The target is a single-stranded DNA-binding protein from Demequina, or possibly one domain of it. The site considered here lies mostly on its β-strands and neighbouring loops, where aromatic and aliphatic side chains mix with charged ones.

Target sequence: MNDLTISVTGWVATDPKHIVGPTGTRLTSFRLASTARHFDRTRQEWTDGKTEWFTVRVFREAAINVKDSLAKGQPVVVRGRLSTHDWDSDTGQRTDLIIDADAIGHDLTKGVATFTRTQPTALGCDTEPAPEAPEASAAA

The starting design is a 63-residue minibinder with two helices: PKEELSEEMKAFKKQMKKEMKEDIEEAREENEENEEEAEEEAEAIEALYYNLIRFLEYYFENA

Modelled complex:
């Protein structure tokens, strides 16, 4: 099966929601709003086109990074696999555009960001151990 | 076992629906002066939670 890959710039429209499934799988998801601009020949100016909505999903360790880094109203670039989901609501059938992200970042054409490298989860290559905690509970 | 996962799924769905209602209420309070913006934000929140719940249901059923 051929994957559909998409890159979208837009705005985080809902605060990212982080969940952990029953087997420990992490997921962070948020709504992404993207409005294209196009030149209106009648008005001789650039105008906003239709806003497209996406659901962005981020899995595993990256889900934590996204939850800790992004907030509603922030500009982002998302790259990932596009899929669709049709579902029946009480008011009719709806189609949702879903991006399973393989890369997400702030859109730095719109502002500045501060980066912190994530800490490794295993013992690192550091030759000097971290200082021991200054306290220990006495065992009876 | 499958019965234990089903009860966990019910608990996750209940929590997600509670959080959804809280987020929608907050969005309405922030947009009290503009009902159209409040409704648009509430709909975006509903769509987000629907996708989360659907994903959890799929994950539980295929775990």
């Amino acid at each position: 099966m051929n994957d559909l890959t998409i890159s979208v710039t837009g705005w985080v429209a809902t605060d990212p929601k982080h969940i952990v499934g029953p087997t420990g799988t992490r997921l962070t998801s948020f709504r992404l709003a993207s409005t294209a601009r196009h030149f209106d020949r009648t008005r001789q100016e650039w105008t906003d086109g239709k806003t497209e909505w996406f659901t962005v999903r981020v899995f595993r360790e990256a889900a934590i990074n996204v939850k800790d880094s992004l907030a509603k109203g922030q500009p982002v670039v998302v790259r990932g696999r596009l899929s669709t989901h049709d579902w029946d609501s009480d008011t009719g059938q709806r189609t949702d555009l879903i991006i399973d992200a393989d890369a997400i970042g702030h859109d730095l054409t719109k502002g500045v960001a501060t980066f912190t490298r994530t800490q490794p989860t295993a013992l690192g290559c550091d030759t000097e151990p971290a200082p021991e905690a200054p306290e220990a509970s006495a065992a009876a | 076992p499958k019965e234990e996962l089903s009860e966990e799924m019910k608990a996750f769905k209940k929590q997600m629906k509670k959080e959804m209602k809280e987020d929608i209420e907050e969005a309405r309070e922030e947009n009290e002066e503009n009902e159209e913006e409040a409704e648009e934000e509430a709909e975006a929140i509903e769509a987000l939670y629907y996708n989360l719940i659907r994903f959890l249901e799929y994950y539980f059923e295929n775990a």

Every structure and binding effect described here is inferred by computation, and none is measured. The starting design has no reliably modelled position on the target. Each candidate is made from the running best, initially this design, and compared with it.

The first candidate carries E41A, in the binder's second helix, and is predicted to leave binding about the same. Trimming glutamate to alanine removes a negative charge, but the binder's placement stays uncertain, and the substitution is not kept.

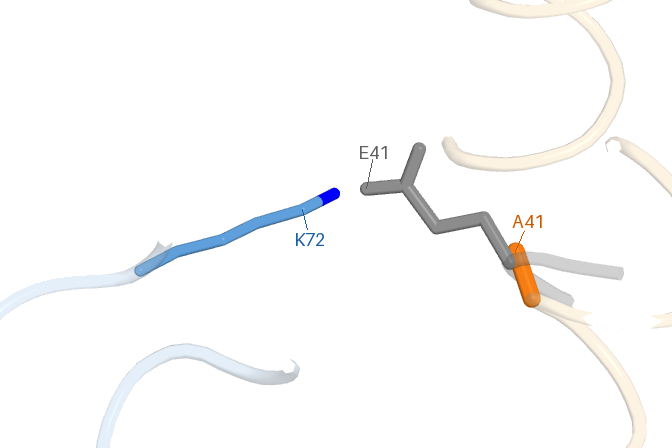
Binder substitution E41A is shown near target K72, with the old side chain gray, the new one orange and the target blue. The close-ups each come from a single predicted structure, whose polar contacts are dashed; a bond that most other predictions lack is treated as absent in the text.

E36K, also in the second helix, makes no appreciable difference to predicted binding. The charge is reversed, yet neither version has dependable contacts to compare, so E36 stays.

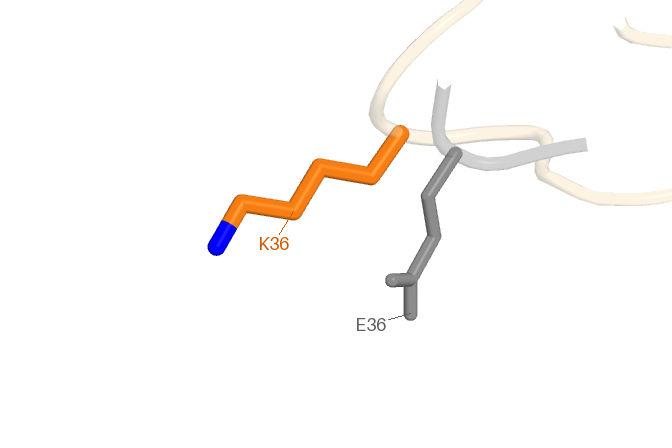
E36K is shown with no target residue close enough to draw.

With N51Y, predicted binding is again essentially unchanged. A large aromatic ring replaces a small amide on the second helix without settling the binder onto the target, and asparagine is retained.

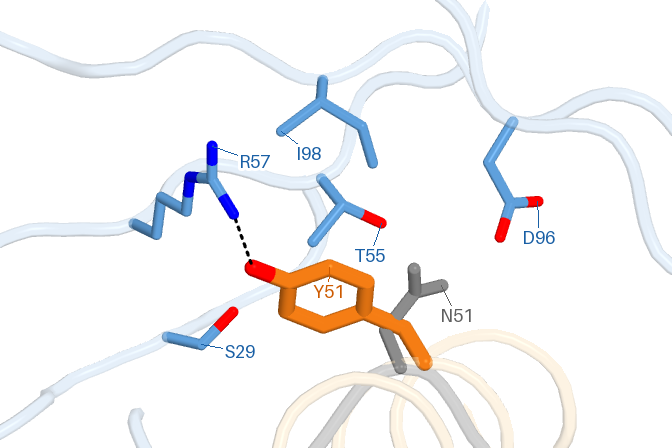
N51Y is shown with target S29, T55, R57, D96 and I98.

P1S, at the binder's N-terminal tip, is predicted to be neutral. Serine is more flexible and polar than proline, but the docking remains unresolved and the substitution is dropped.

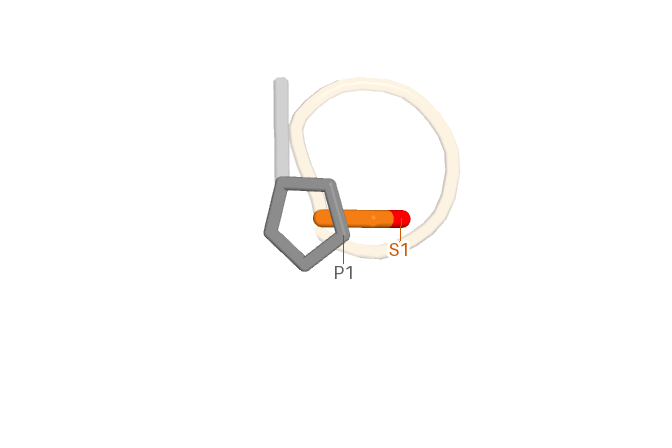
P1S is shown with the old binder laid onto the new pose and no target residue near enough to draw.

L5V, early in the first helix, has little predicted effect. The side chain becomes shorter while staying hydrophobic, and there is still no trustworthy interface to examine. The starting design remains the running best.

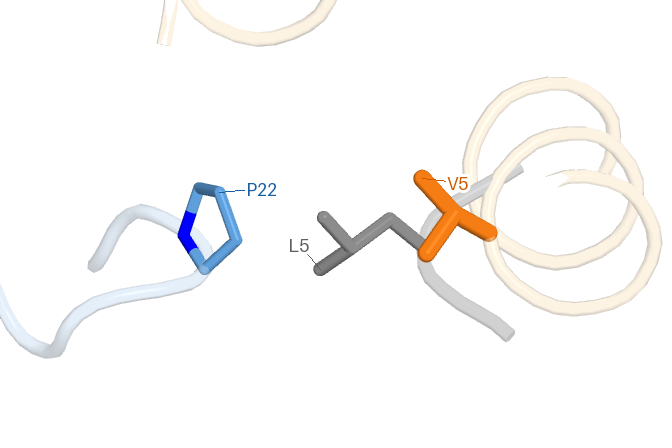
L5V is shown with target P22.

The next candidate combines R54D, L56M and F60Y, late in the second helix, and is predicted to boost binding. The binder now takes a defined position. Its D54 lies against target H85 and forms a hydrogen bond with it, M56 rests on target G21 and T25, and Y60 meets T23 in a target loop.

A carboxylate can accept a hydrogen bond from histidine, and flexible methionine can mould itself to a surface of small residues. Either may help, but the gain cannot be divided among substitutions made together. All three enter the running best.

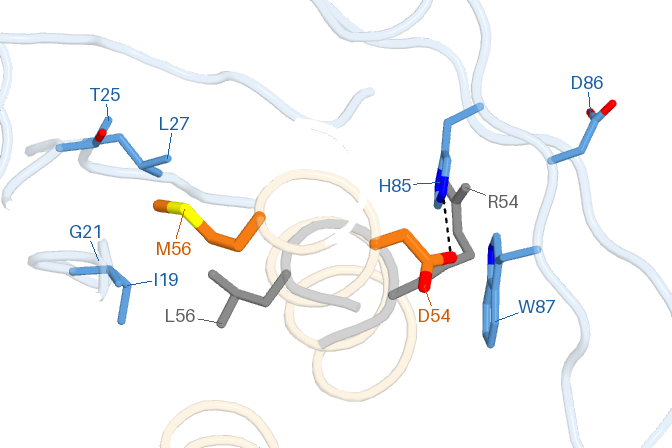
L56M and R54D are shown with target I19, G21, T25, L27, H85, D86 and W87.

Y59V, near the end of the same helix, is predicted to boost binding as well. The tyrosine leans on target P131, whereas valine just grazes target T23 and T25. Farther away, binder E40 gains contact with target W53. Since valine itself contributes so little contact, the smaller side chain may help by letting the helix settle along the strands. V59 is carried forward.

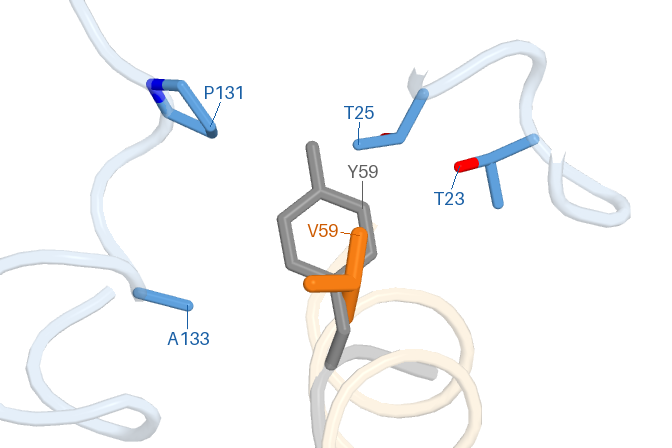
Y59V is shown with target T23, T25, P131 and A133.

Together, E43R and F55Y in the second helix are predicted to boost binding. Binder E43 only brushes target R94, and R43 puts a positive charge beside it, which would ordinarily be unfavourable. Y55 covers the same target residues as the phenylalanine, namely L27, R57 and F59, while binder V59 now sits more firmly against target T23.

An aromatic ring suits that patch of leucine, phenylalanine and flat arginine, but both versions supply one, so the contacts do not clearly explain the gain. Both substitutions join the running best.

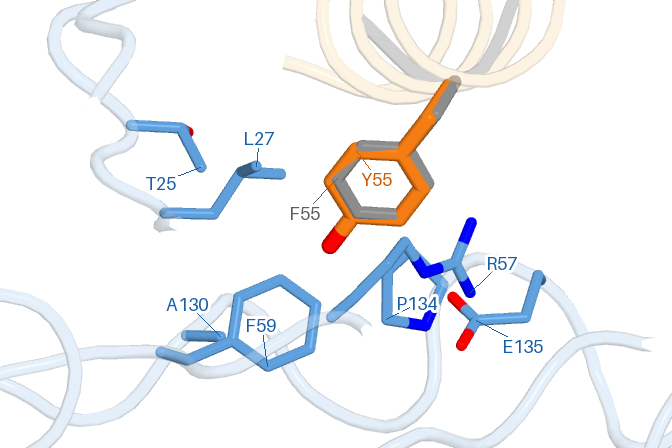
F55Y is shown with target residues including T25, L27, R57 and F59.

A candidate with F12H in the first helix and E40K and Y50I in the second is predicted to diminish binding sharply. Binder F12 nestles against target I19 and P22, whereas the more polar histidine merely skims target V20, G21 and P22. K40 fails to keep the glutamate's contact with target W53, although I50 still reaches target W87 as the tyrosine does.

The interface also rearranges: the salt bridge to target K17 passes from binder E19 to D23, and binder A47 leaves target W87. Lost packing at positions 12 and 40 is a plausible cause, though neither is tested alone. The running best stands.

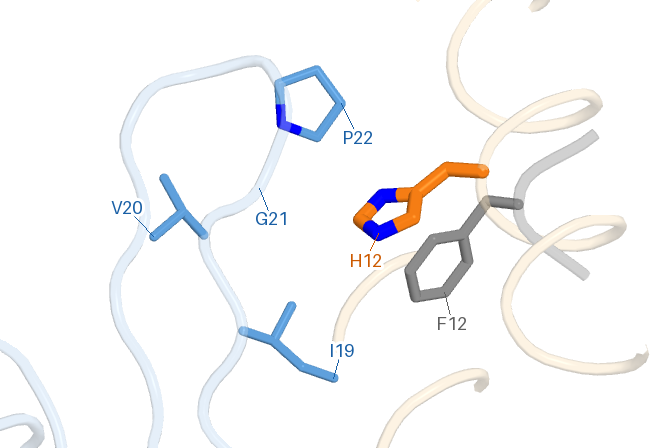
F12H is shown with target I19, V20, G21 and P22.

The combination of E19Q, Y49R and Y58F is predicted to diminish binding greatly, and the binder no longer has a dependable placement. In the running best, both helices hold target K17, through a salt bridge from E19 and a hydrogen bond and packing from Y49. Glutamine removes the complementary charge and arginine brings a repelling one, which could explain the loss. Binder Y58 has only glancing contact with target A133 and A136, but its share is unknown. None of the three is kept.

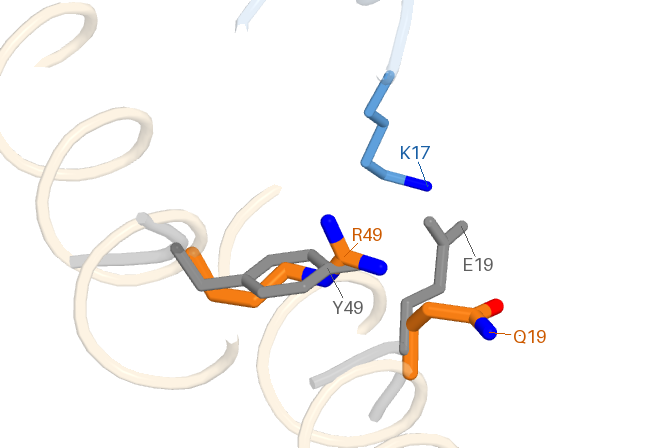
Y49R and E19Q are shown near target K17, with the variant laid onto the earlier design's pose.

On its own, D54L is predicted to diminish binding. Leucine gives up the aspartate's hydrogen bond and contact with target H85 and lies against target W87 instead. One turn away, binder N51 loses its hydrogen bonds to target R57 and H85 and gains one to target D96. Other new contacts, including a salt bridge from binder E46 to target R94, apparently do not compensate for the disturbed polar network. D54 stays.

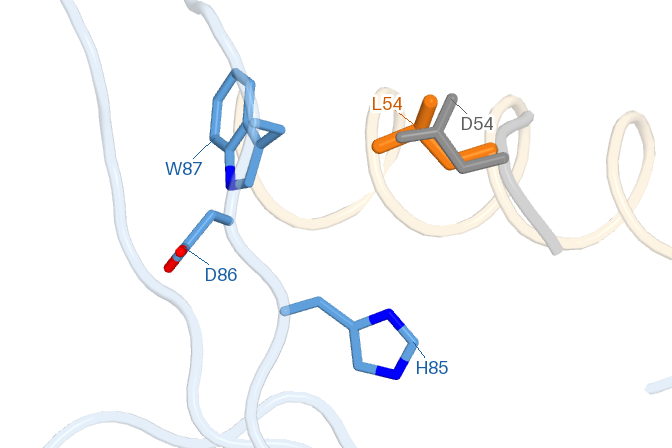
D54L is shown with target H85, D86 and W87.

At the same position, D54T is also predicted to diminish binding. Threonine still touches target H85 but makes no hydrogen bond to it, and binder N51 no longer presses against that ring. Both replacements lose the aspartate's hydrogen bond, which suggests that this bond matters and that being small and polar is not enough. The running best is unchanged.

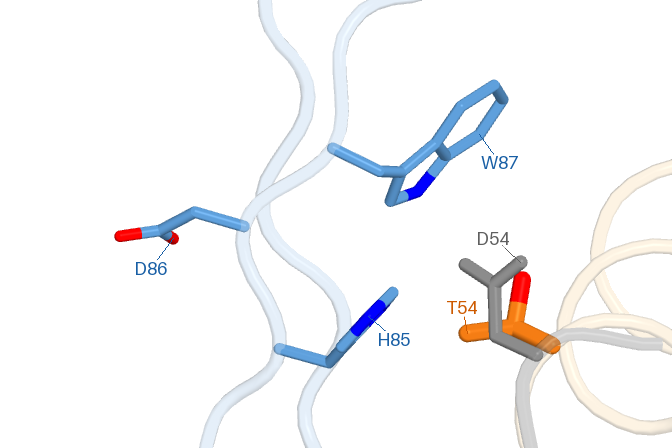
D54T is shown with target H85, D86 and W87.

Introducing E30R in the first helix with E40F and L52E in the second is predicted to diminish binding severely, leaving the docking uncertain. Beforehand, binder E30 forms a salt bridge with target K72, E40 lies against target W53, and L52 fits against target I19 and L27. Arginine would face a like charge, phenylalanine would add bulk, and glutamate would put a charge on a hydrophobic patch. Any of these could contribute, and the candidate is discarded.

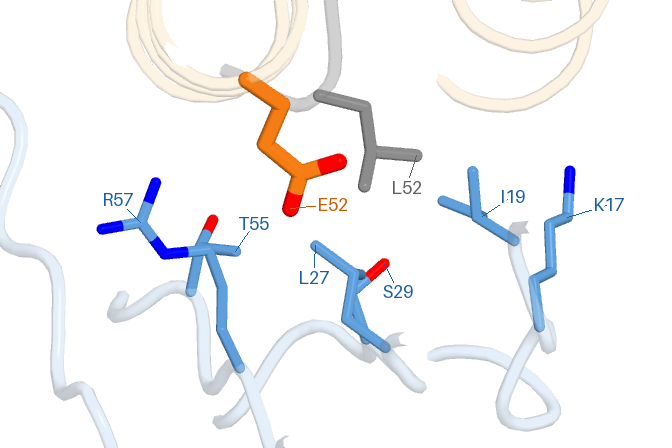
L52E is shown with target K17, I19, L27, S29, T55 and R57.

I45Y, L48D and Y58F, all in the second helix, are predicted to diminish binding by a wide margin, again with no reliable placement. In the running best, L48 lies across target S29, F30 and R31, while I45 only brushes target T14 and Y58 is similarly peripheral. Aspartate offers less nonpolar surface than leucine and is costly to shield from water, so L48D is a reasonable suspect despite the nearby target arginine. Its effect is not isolated, however, and all three are set aside.

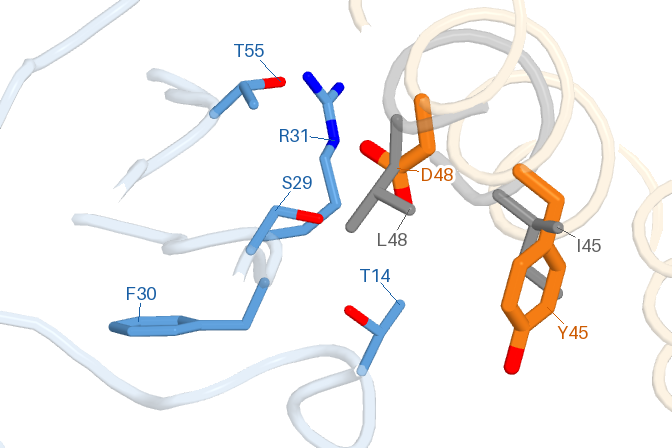
L48D and I45Y are shown with target T14, S29, F30, R31 and T55.

The single substitution E41M is predicted to boost binding. It trades a salt bridge with target K72 for light contact with target loop residues A13, T14 and K72. Elsewhere, binder E46 is no longer close to the like charge of target D90. Relief of that repulsion or methionine's long, flexible reach may help, but the contacts give no firm explanation. The earlier E41A is a poor comparison, because that binder has no settled position. M41 enters the running best.

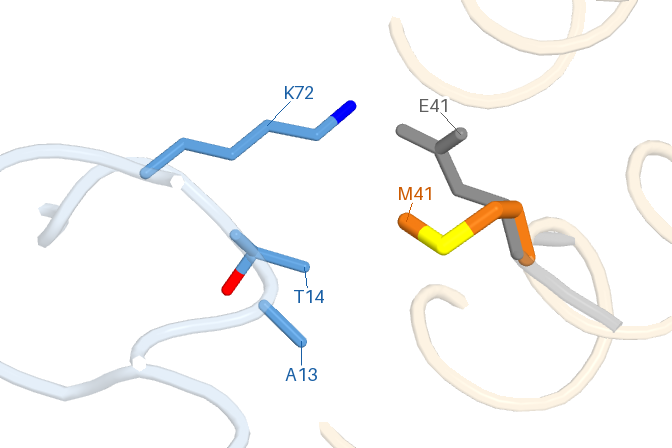
E41M is shown with target A13, T14 and K72.

L52I, in the second helix, is predicted to boost binding. Isoleucine keeps the leucine's contact with target I19 and exchanges target L27 for S29, while binder R43 gains a backbone hydrogen bond with target R94. The two side chains have the same size and similar hydrophobicity, so the benefit probably comes from shape, with branching closer to the backbone fitting these strands better. I52 is kept.

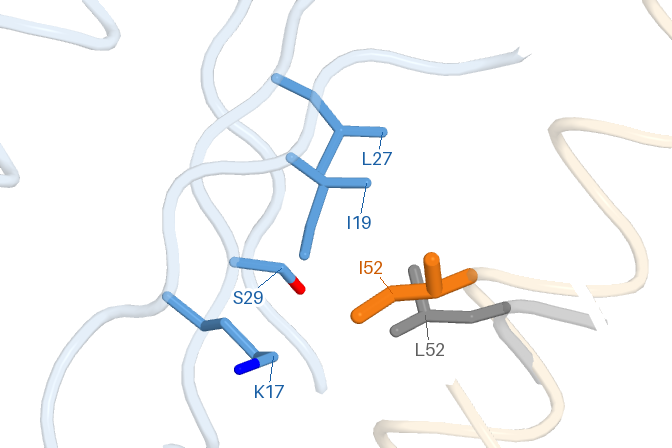
L52I is shown with target K17, I19, L27 and S29.

The best design overall carries E41M, E43R, L52I, R54D, F55Y, L56M, Y59V and F60Y. It has a confidently modelled interface and is predicted to bind far better than the starting design.

Final sequence: PKEELSEEMKAFKKQMKKEMKEDIEEAREENEENEEEAEEMARAIEALYYNIIDYMEYVYENA

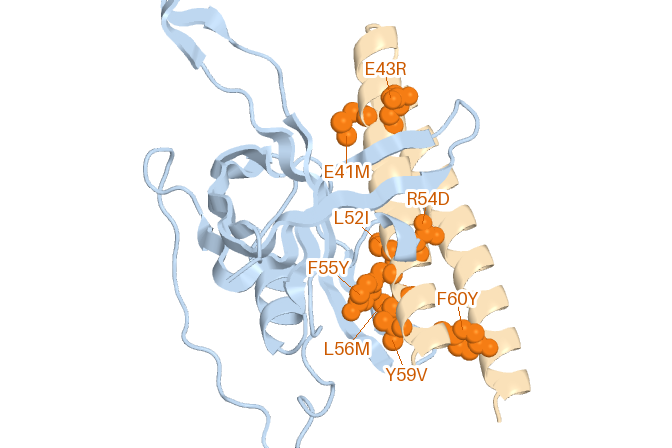
The whole final complex is shown with the target pale blue, the binder pale orange and side chains that differ from the start as orange spheres.

Against this target, the predictions favor a helix that lays a hydrophobic face along the strands. On the binder, that means leucine at 48 against target S29 to R31, isoleucine at 52 against target I19 and S29, and an aromatic ring at 55 against target L27, R57 and F59. Small binder A44 fits against target R31 and W53, and binder Y50 meets target W87. Binder M9, F12 and M16 from the first helix join M56, V59 and Y60 in covering the target stretch from I19 to T25, with valine preferred to tyrosine at 59.

Around this face, the predictions favor matched polar partners. The clearest case is binder D54, which hydrogen-bonds to target H85 beside binder N51, itself linked to target R57 and H85. Acidic binder residues at 19, 30 and 46 pair with target K17, K72 and R94 respectively, while binder E40 engages target W53 and binder Y49 flanks target K17. Not every salt bridge needs preserving, since methionine is preferred to glutamate at binder position 41.

The predictions disfavor replacing binder D54 with leucine or threonine. Less certainly, because the evidence comes from combined substitutions, they also argue against putting charges at binder positions 48 and 52, placing positive side chains opposite target K17 or K72, and giving up the packing of binder F12 and E40.